The target was a DUF3224 domain-containing protein from unclassified Acidobacteriota.

Target sequence: MLGELIYEGRGKRTARTVLPMEGTAPRIEVSFEETGKLVGIEANFIGTYWAAIRSDGSVYGEGQGMIATREGDSVTLRGIGTGKLREGGAVSYRGSIIFHAPQKLARLNTVAGAFEFEVDAQGNTSMKMWEWK

Starting minibinder: MTDEELALKVASIMLLYANFGTVSEASKEFLRGLDESDYERLSKNMDAEQMKVARALVKKIRGQ

Computed backbone of the complex, before any changes:
Amino acid sequence: MLGELIYEGRGKRTARTVLPMEGTAPRIEVSFEETGKLVGIEANFIGTYWAAIRSDGSVYGEGQGMIATREGDSVTLRGIGTGKLREGGAVSYRGSIIFHAPQKLARLNTVAGAFEFEVDAQGNTSMKMWEWK
Amino acid sequence: MTDEELALKVASIMLLYANFGTVSEASKEFLRGLDESDYERLSKNMDAEQMKVARALVKKIRGQ
Repeated sequence: MLGELIYEGRGKRTARTVLPMEGTAPRIEVSFEETGKLVGIEANFIGTYWAAIRSDGSVYGEGQGMIATREGDSVTLRGIGTGKLREGGAVSYRGSIIFHAPQKLARLNTVAGAFEFEVDAQGNTSMKMWEWK
Repeated sequence: MTDEELALKVASIMLLYANFGTVSEASKEFLRGLDESDYERLSKNMDAEQMKVARALVKKIRGQ
């Protein structure tokens, strides 16, 4: 069951790097930046993840990031998930996020997050994170 | 090339396309050469949704 919407934002892919390959399958590191809201407060999100392809066409990925609120608080996070390749070059990711938050937002430290992350063919991003109750 | 290796190669090209909007000429030539027996082999690893994405990419490459 999904609970509170913790973060919602939109942005752009800012960098792509081909990582050392394991065998012949590529690994791509992707950085992105978003503007949005963290628990209702205007915030910026900077993230980097890597993605690896599997033979069934699914994508496995892990990442980390930082969300800084306009009020001066910051939260770091780590994520793990799976992605689906879409027609036209878009990718849809689903997975889990864990947070490391300062005392003001310390309730996030015991939240198991669920996320939806979309990247379109032009590198536009969209992220939503919910509490997994 | 095993069925798994074929599927991984095609899926790898799909991932690179998603991230860069194009692929190498070698990858394009490989995709142009896929036939229905290759698609049958791919389907052993890829579900219908991923097969649709793969076929759409091949169609796009062939139209260039």

Every effect reported here rests on a model's assessment of a predicted interface, so structures and outcomes alike were computed, not measured.

The first mutant carried leucine in place of the binder's Met46, and predicted binding was essentially unchanged. Methionine, on a loop, had rested against the target's Asp56, whereas leucine only grazed Asp56 and Gly57. The binder's Ala7 also lost its contact with the target's Ser55. These losses seemed to cost little, and the starting sequence remained the working design.

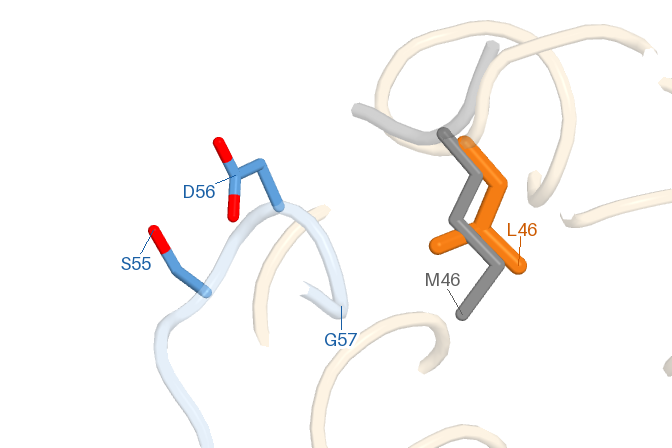
Leucine (new side chain, orange) in place of Met46 (old side chain, gray), beside the target's Ser55, Asp56 and Gly57 (blue). Each close-up shows one of several predicted models, with close polar atoms joined by dashes; the description keeps to bonds found in a majority of the models.

Isoleucine in place of Ala18, on the binder's first helix, appeared inconsequential for modelled binding. Alanine had met only the target's Gly89, and the larger side chain reached Leu85 and Val91 too. The binder's Tyr17 lost contact with Gly89, however, which may have offset the gain. The substitution was not kept.

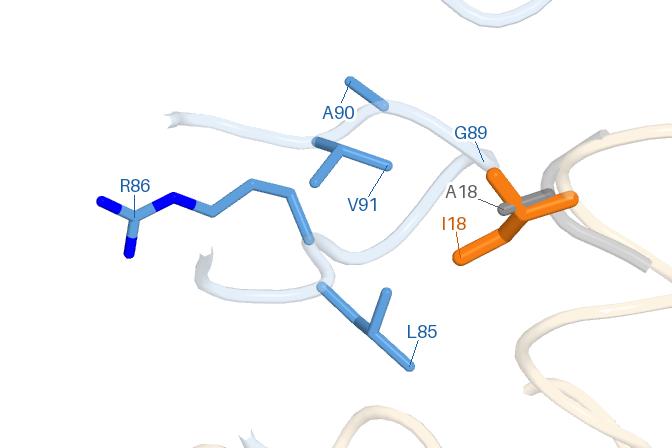
Isoleucine in place of Ala18, near the target's Leu85, Gly89 and Val91.

Methionine in place of Ser12, histidine in place of Asn45 and lysine in place of Val53 were examined together, and predicted binding was diminished. Ser12 had lain against the target's Pro26, Asn45 near Ser55 and Asp56, and Val53 against Leu85, Arg86 and Glu87. The mutant could not be placed reliably, so its contacts were unknown and no single substitution could be blamed.

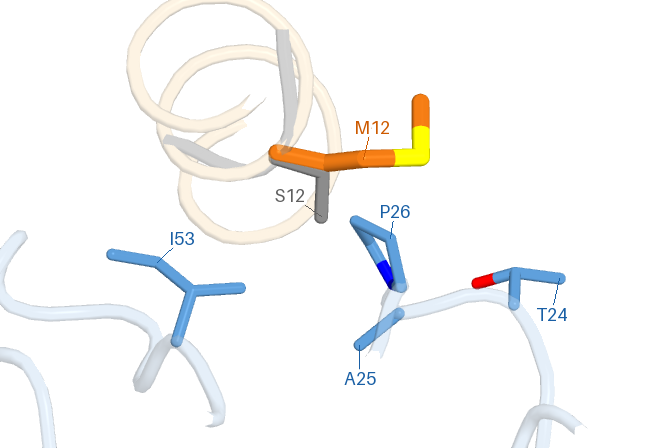
Methionine in place of Ser12, overlaid on the earlier pose near the target's Ala25, Pro26 and Ile53.

According to the model, proline in place of Leu15, phenylalanine in place of Gln50 and leucine in place of Ala56 weakened the interface. The original residues had touched the target's Ile53, Gly57 and Glu87, respectively, and no dependable arrangement emerged for their replacements. Proline may have disrupted the first helix, though its effect was not isolated.

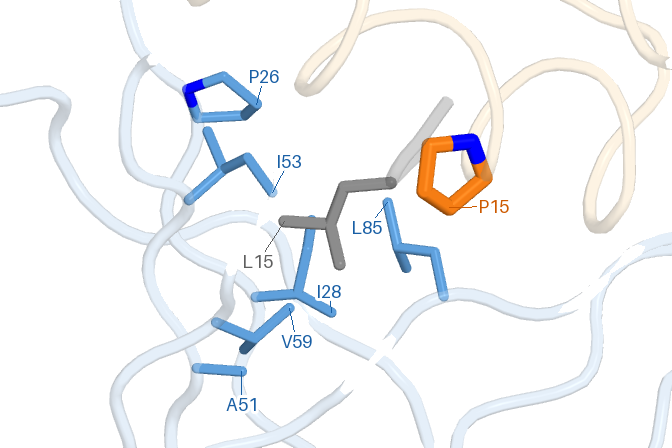
Proline in place of Leu15, overlaid on the earlier pose among the target's Pro26, Ile28, Ile53 and Val59.

When threonine in place of Ala18 was evaluated, the mutant was predicted to bind more tightly than the working design, which it replaced. Like isoleucine, threonine added the target's Leu85 and Val91 to the contact with Gly89, but it left the contact of the binder's Tyr17 undisturbed. The smaller branched side chain may have been easier to accommodate.

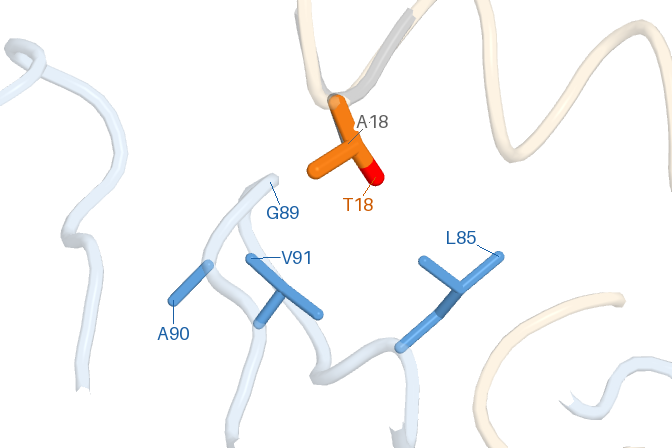
Threonine in place of Ala18, beside the target's Leu85, Gly89 and Val91.

Phenylalanine in place of Tyr17 brought no appreciable change in predicted binding and was not adopted. Either ring lay against the target's Gly89, suggesting that the hydroxyl group contributed little.

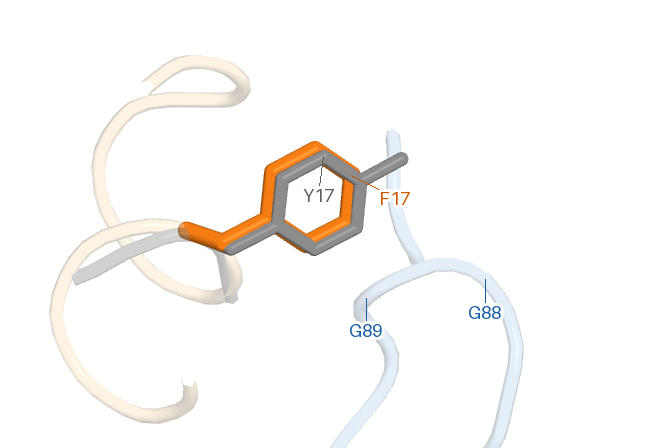
Phenylalanine in place of Tyr17, with the target's Gly88 and Gly89.

Alanine in place of Thr18, histidine in place of Asn19 and arginine in place of Lys52 together appeared detrimental to computed binding. Alanine gave up the target's Leu85 and Val91. Histidine kept the backbone hydrogen bond to the target's Arg16 and the contact with Ile28, and also leaned on Arg16, while position 52 stayed at the fringe of Glu87. The binder's Leu15, Tyr17 and Phe20 lost the target's Ile28, Gly89 and Arg16, respectively, suggesting a less well seated first helix.

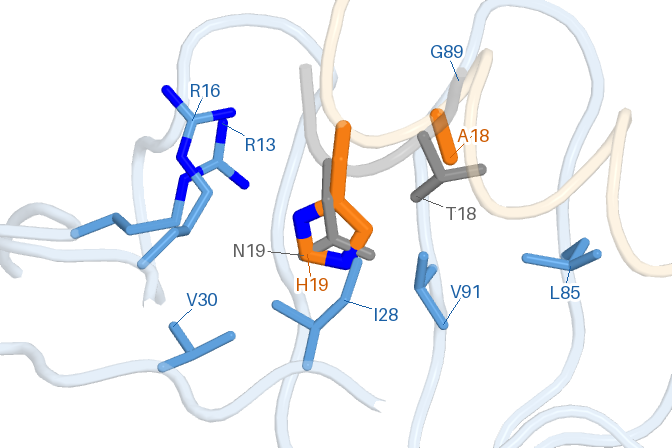
Histidine in place of Asn19 and alanine in place of Thr18, near the target's Arg16, Ile28, Leu85 and Gly89.

Leucine in place of Glu49, on the fourth helix, was examined alone and greatly diminished predicted binding. Glutamate had formed salt bridges with the target's Lys84 and Arg86, and the mutant had no trustworthy placement. An uncharged side chain cannot make those ion pairs, which probably explained the loss.

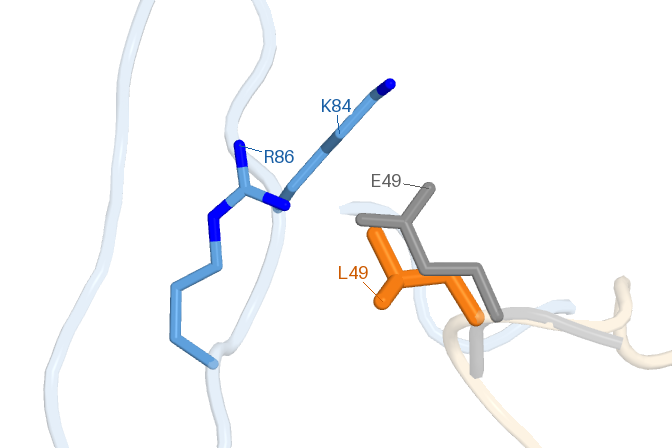
Leucine in place of Glu49, overlaid on the earlier pose beside the target's Lys84 and Arg86.

The model indicated that isoleucine in place of Glu4, valine in place of Leu15 and alanine in place of Val53 severely weakened the interface. Glu4 had only brushed the target's Ser55, but in the working design Leu15 covered the target's Pro26, Ile28 and Ile53, and Val53 its Leu85 and Arg86. Shortening both side chains plausibly removed nonpolar packing, although the new complex was too uncertain to confirm this.

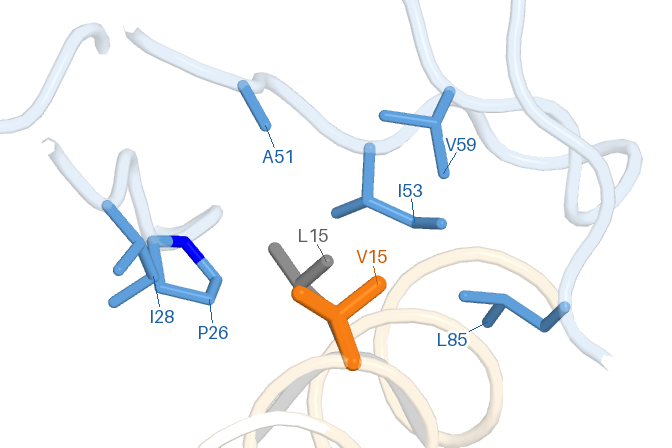
Valine in place of Leu15, overlaid on the earlier pose among the target's Pro26, Ile28 and Ile53.

Arginine in place of Glu49 was evaluated next, giving a much looser predicted binder than the working design. The model found no convincing way to dock it. A positive charge now stood where glutamate had paired with the target's Lys84 and Arg86. Taken with the leucine mutant, this pointed to a need for negative charge.

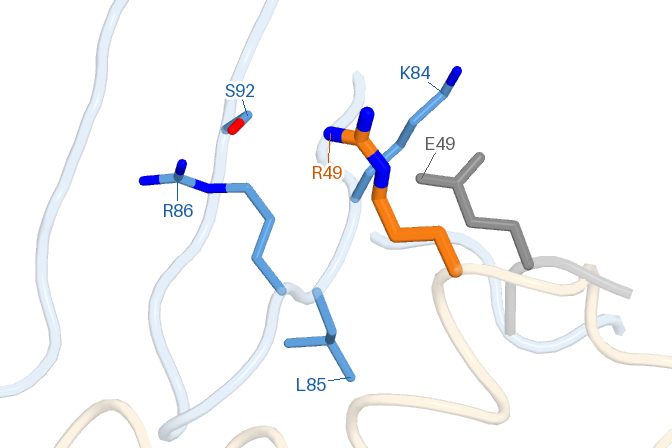
Arginine in place of Glu49, with the target's Lys84, Leu85 and Arg86.

With aspartate in place of Leu15, predicted binding decreased. Aspartate retained the target's Ile53 but lost Pro26 and Ile28, and the binder's Leu8 parted from the target's Arg54. A short, charged side chain was presumably ill suited to this hydrophobic patch.

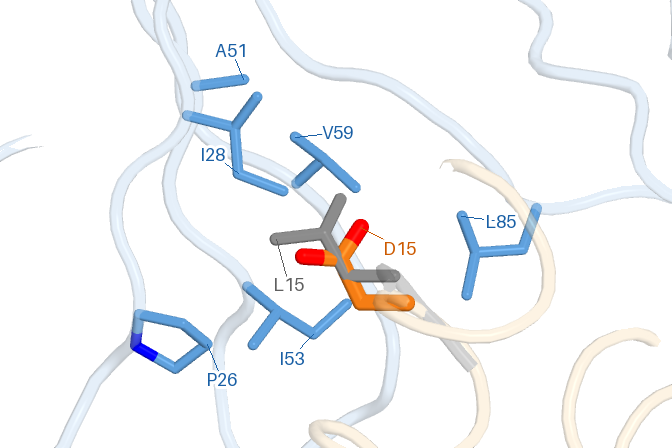
Aspartate in place of Leu15, among the target's Pro26, Ile28 and Ile53.

Threonine in place of Ser12, arginine in place of Asn45 and glycine in place of Lys52 appeared highly detrimental to modelled binding. Of the original residues, only Ser12 had made a firm contact, with the target's Pro26, and the mutant's position was unresolved. The contacts did not explain so large a loss, though glycine and threonine can both destabilize helices.

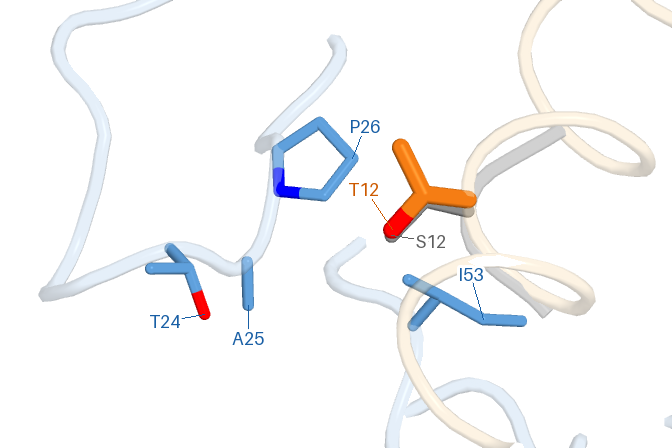
Threonine in place of Ser12, near the target's Ala25, Pro26 and Ile53.

Phenylalanine in place of both Leu15 and Tyr17 was examined along with methionine in place of Asn19. Predicted binding was greatly enhanced, and this mutant became the working design. Phe15 kept the target's Pro26, Ile28 and Ile53 and extended to Ala51 and Val59, while Phe17 spanned Gly88 as well as Gly89. Met19 preserved asparagine's contacts, adding packing against the target's Arg16 and Val30 and a backbone hydrogen bond to Arg13. The binder's Thr18 also gained a backbone hydrogen bond to Arg13 but lost Leu85, and its Phe20 lost Arg16. Fuller coverage of the hydrophobic strands was a likely cause, but the credit belonged to the combination.

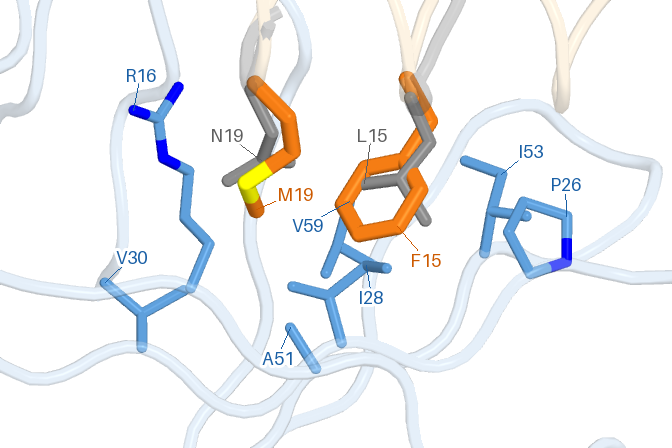
Phenylalanine in place of Leu15 and methionine in place of Asn19, with the target's Arg16, Ile28, Val30, Ala51, Ile53 and Val59.

In the model, alanine in place of Thr18, asparagine in place of Met19 and arginine in place of Lys52 weakened the interface. Position 18 lost the target's Val91, position 19 lost its packing against Arg16 and Val30, and both lost their hydrogen bonds to Arg13. Position 52 remained marginal. Thinner contact at this end of the first helix was a reasonable explanation.

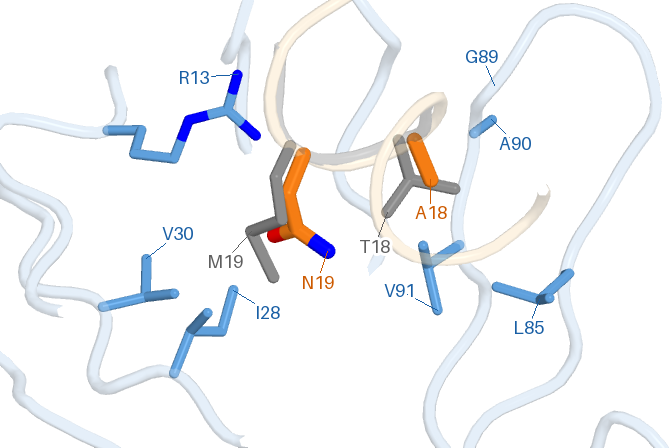
Alanine in place of Thr18 and asparagine in place of Met19, near the target's Arg13, Val30, Gly89 and Val91.

On evaluation, asparagine in place of Phe17 was expected to bind more loosely than the working design. The ring had covered the target's Gly88 and Gly89, whereas asparagine found no lasting partner. The binder's Thr18 and Met19 also lost their hydrogen bonds to the target's Arg13, and new packing by its Ala11, Thr18 and Phe20 did not compensate. Glycines leave the backbone exposed, which probably suited a flat ring.

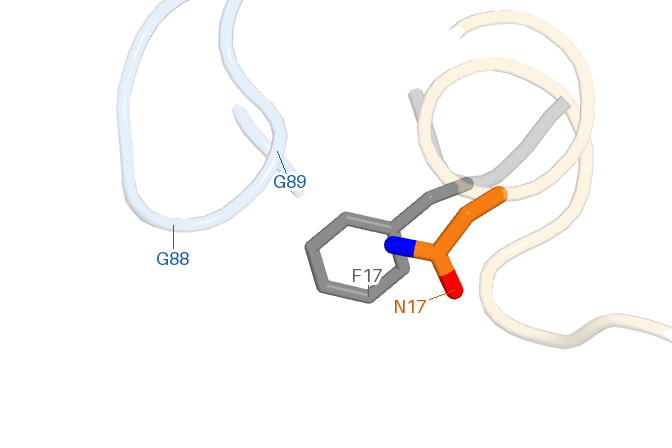
Asparagine in place of Phe17, beside the target's Gly88 and Gly89.

For tyrosine in place of Phe17, the predicted change in binding was negligible, and phenylalanine stayed. Tyrosine covered the same target glycines, so the two rings again seemed interchangeable.

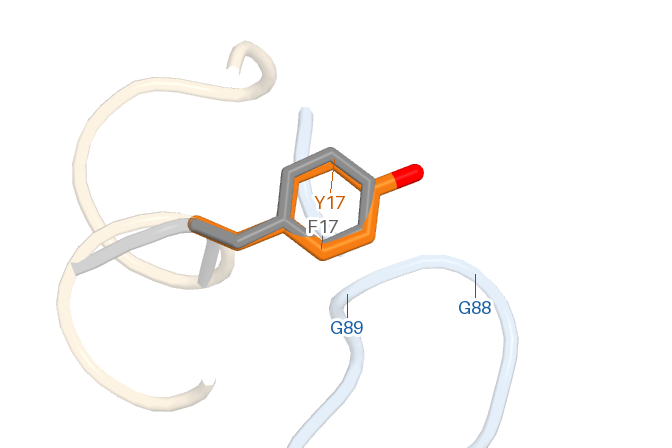
Tyrosine in place of Phe17, beside the target's Gly88 and Gly89.

Leucine in place of Phe15, phenylalanine in place of Met46 and tyrosine in place of Gln50 appeared strongly detrimental to predicted binding. Of the target patch beneath Phe15, leucine held only Ile53. Phe46 still met the target's Asp56, and Tyr50 settled against Gly57 and Leu85, but the binder's Ala7, Met14 and Phe17 lost the target's Ser55, Leu85 and Gly88, respectively. Removal of the ring at position 15 may have been responsible, as may the added bulk elsewhere.

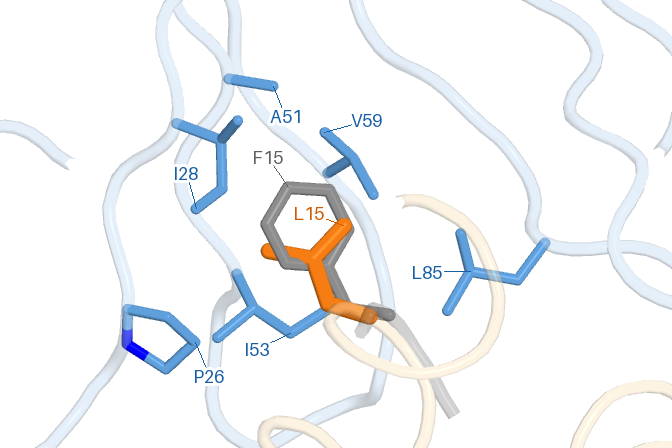
Leucine in place of Phe15, among the target's Pro26, Ile28, Ala51, Ile53 and Val59.

Alanine in place of Thr18, tyrosine in place of Met46 and threonine in place of Gln50 were examined as a set. They enhanced predicted binding, and all entered the working design. Alanine lost the target's Arg13 and Val91, tyrosine kept Asp56, and threonine only skimmed Asp56 and Gly57. The binder's Glu4 took over from Ala7 in packing against the target's Ser55, as Phe20 did from Met19 against Arg16. These exchanges did not readily explain the gain, but Thr18 was evidently dispensable in this setting.

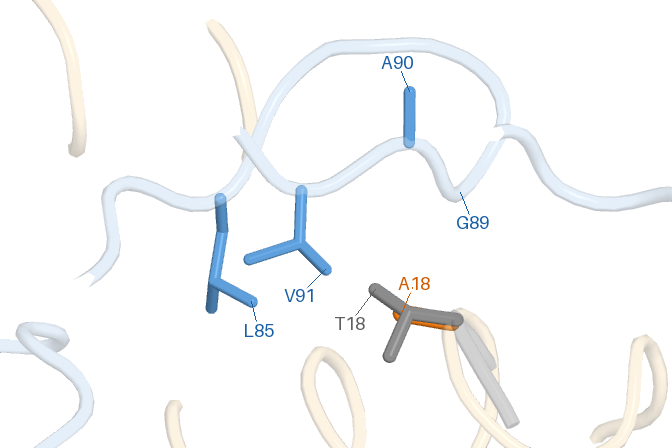
Alanine in place of Thr18, with the target's Leu85, Gly89 and Val91.

By the model's account, asparagine in place of both Ala7 and Ala56, with tyrosine in place of Ser12, greatly weakened the interface. Asn7 made firmer contact with the target's Ser55, Tyr12 stayed on Pro26, and Asn56 exchanged packing for a hydrogen bond to Glu87. The binder's Asn45 engaged the target's Ser55 and Asp56, while its Glu4 lost both packing and a hydrogen bond to Ser55 and its Leu16 lost Pro26. Crowding by tyrosine was possible, but the contacts did not account for the size of the decline.

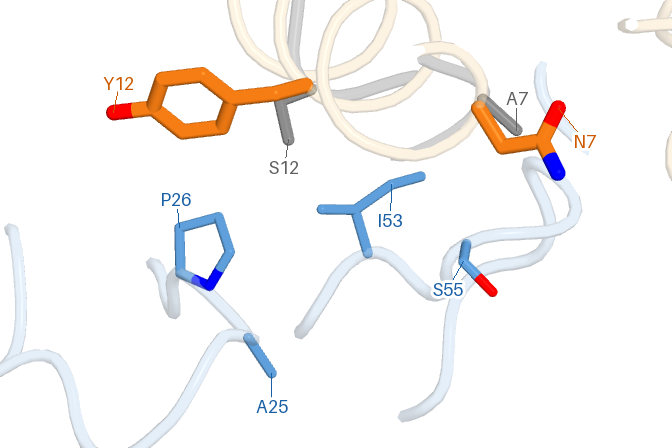
Tyrosine in place of Ser12 and asparagine in place of Ala7, near the target's Ala25, Pro26, Ile53 and Ser55.

The best design overall carried phenylalanine in place of Leu15 and Tyr17, methionine in place of Asn19, tyrosine in place of Met46 and threonine in place of Gln50. Its interface was modelled with confidence, and its predicted binding was far better than that of the starting design.

Final sequence: MTDEELALKVASIMFLFAMFGTVSEASKEFLRGLDESDYERLSKNYDAETMKVARALVKKIRGQ

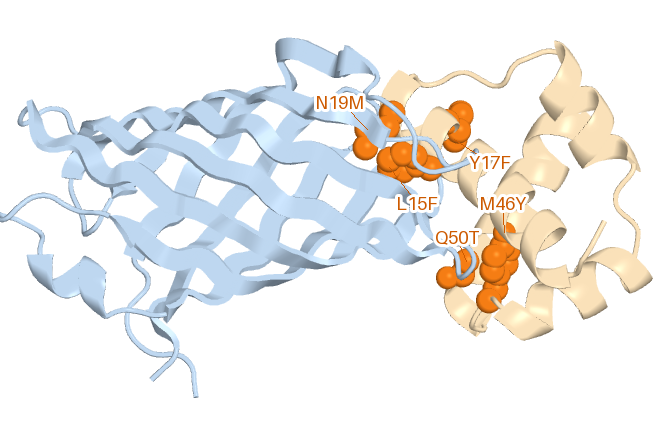
The whole final complex, with the target in pale blue, the binder in pale orange and side chains that differ from the start as orange spheres.

The predictions favored a binder that laid a hydrophobic first helix across the target's strands. Phenylalanine at position 15 covered the target's Pro26, Ile28, Ala51, Ile53 and Val59, and methionine at 19 reached Ile28 and Val30, although neither was introduced alone. Position 17 called for an aromatic ring, phenylalanine or tyrosine, over the target's Gly88 and Gly89, while a small residue served at 18. On the fourth helix, the model favored glutamate at 49 opposite the target's Lys84 and Arg86, and the binder's Val53 lay along the same strand. Loop position 46 accepted methionine, leucine or tyrosine.

The clearest things to avoid were a nonpolar or positive residue at 49, a short charged one at 15 and a small polar one at 17. Enlarging the binder's Ser12 or replacing its Val53 also went with weaker predicted binding each time, though only ever in company with other substitutions.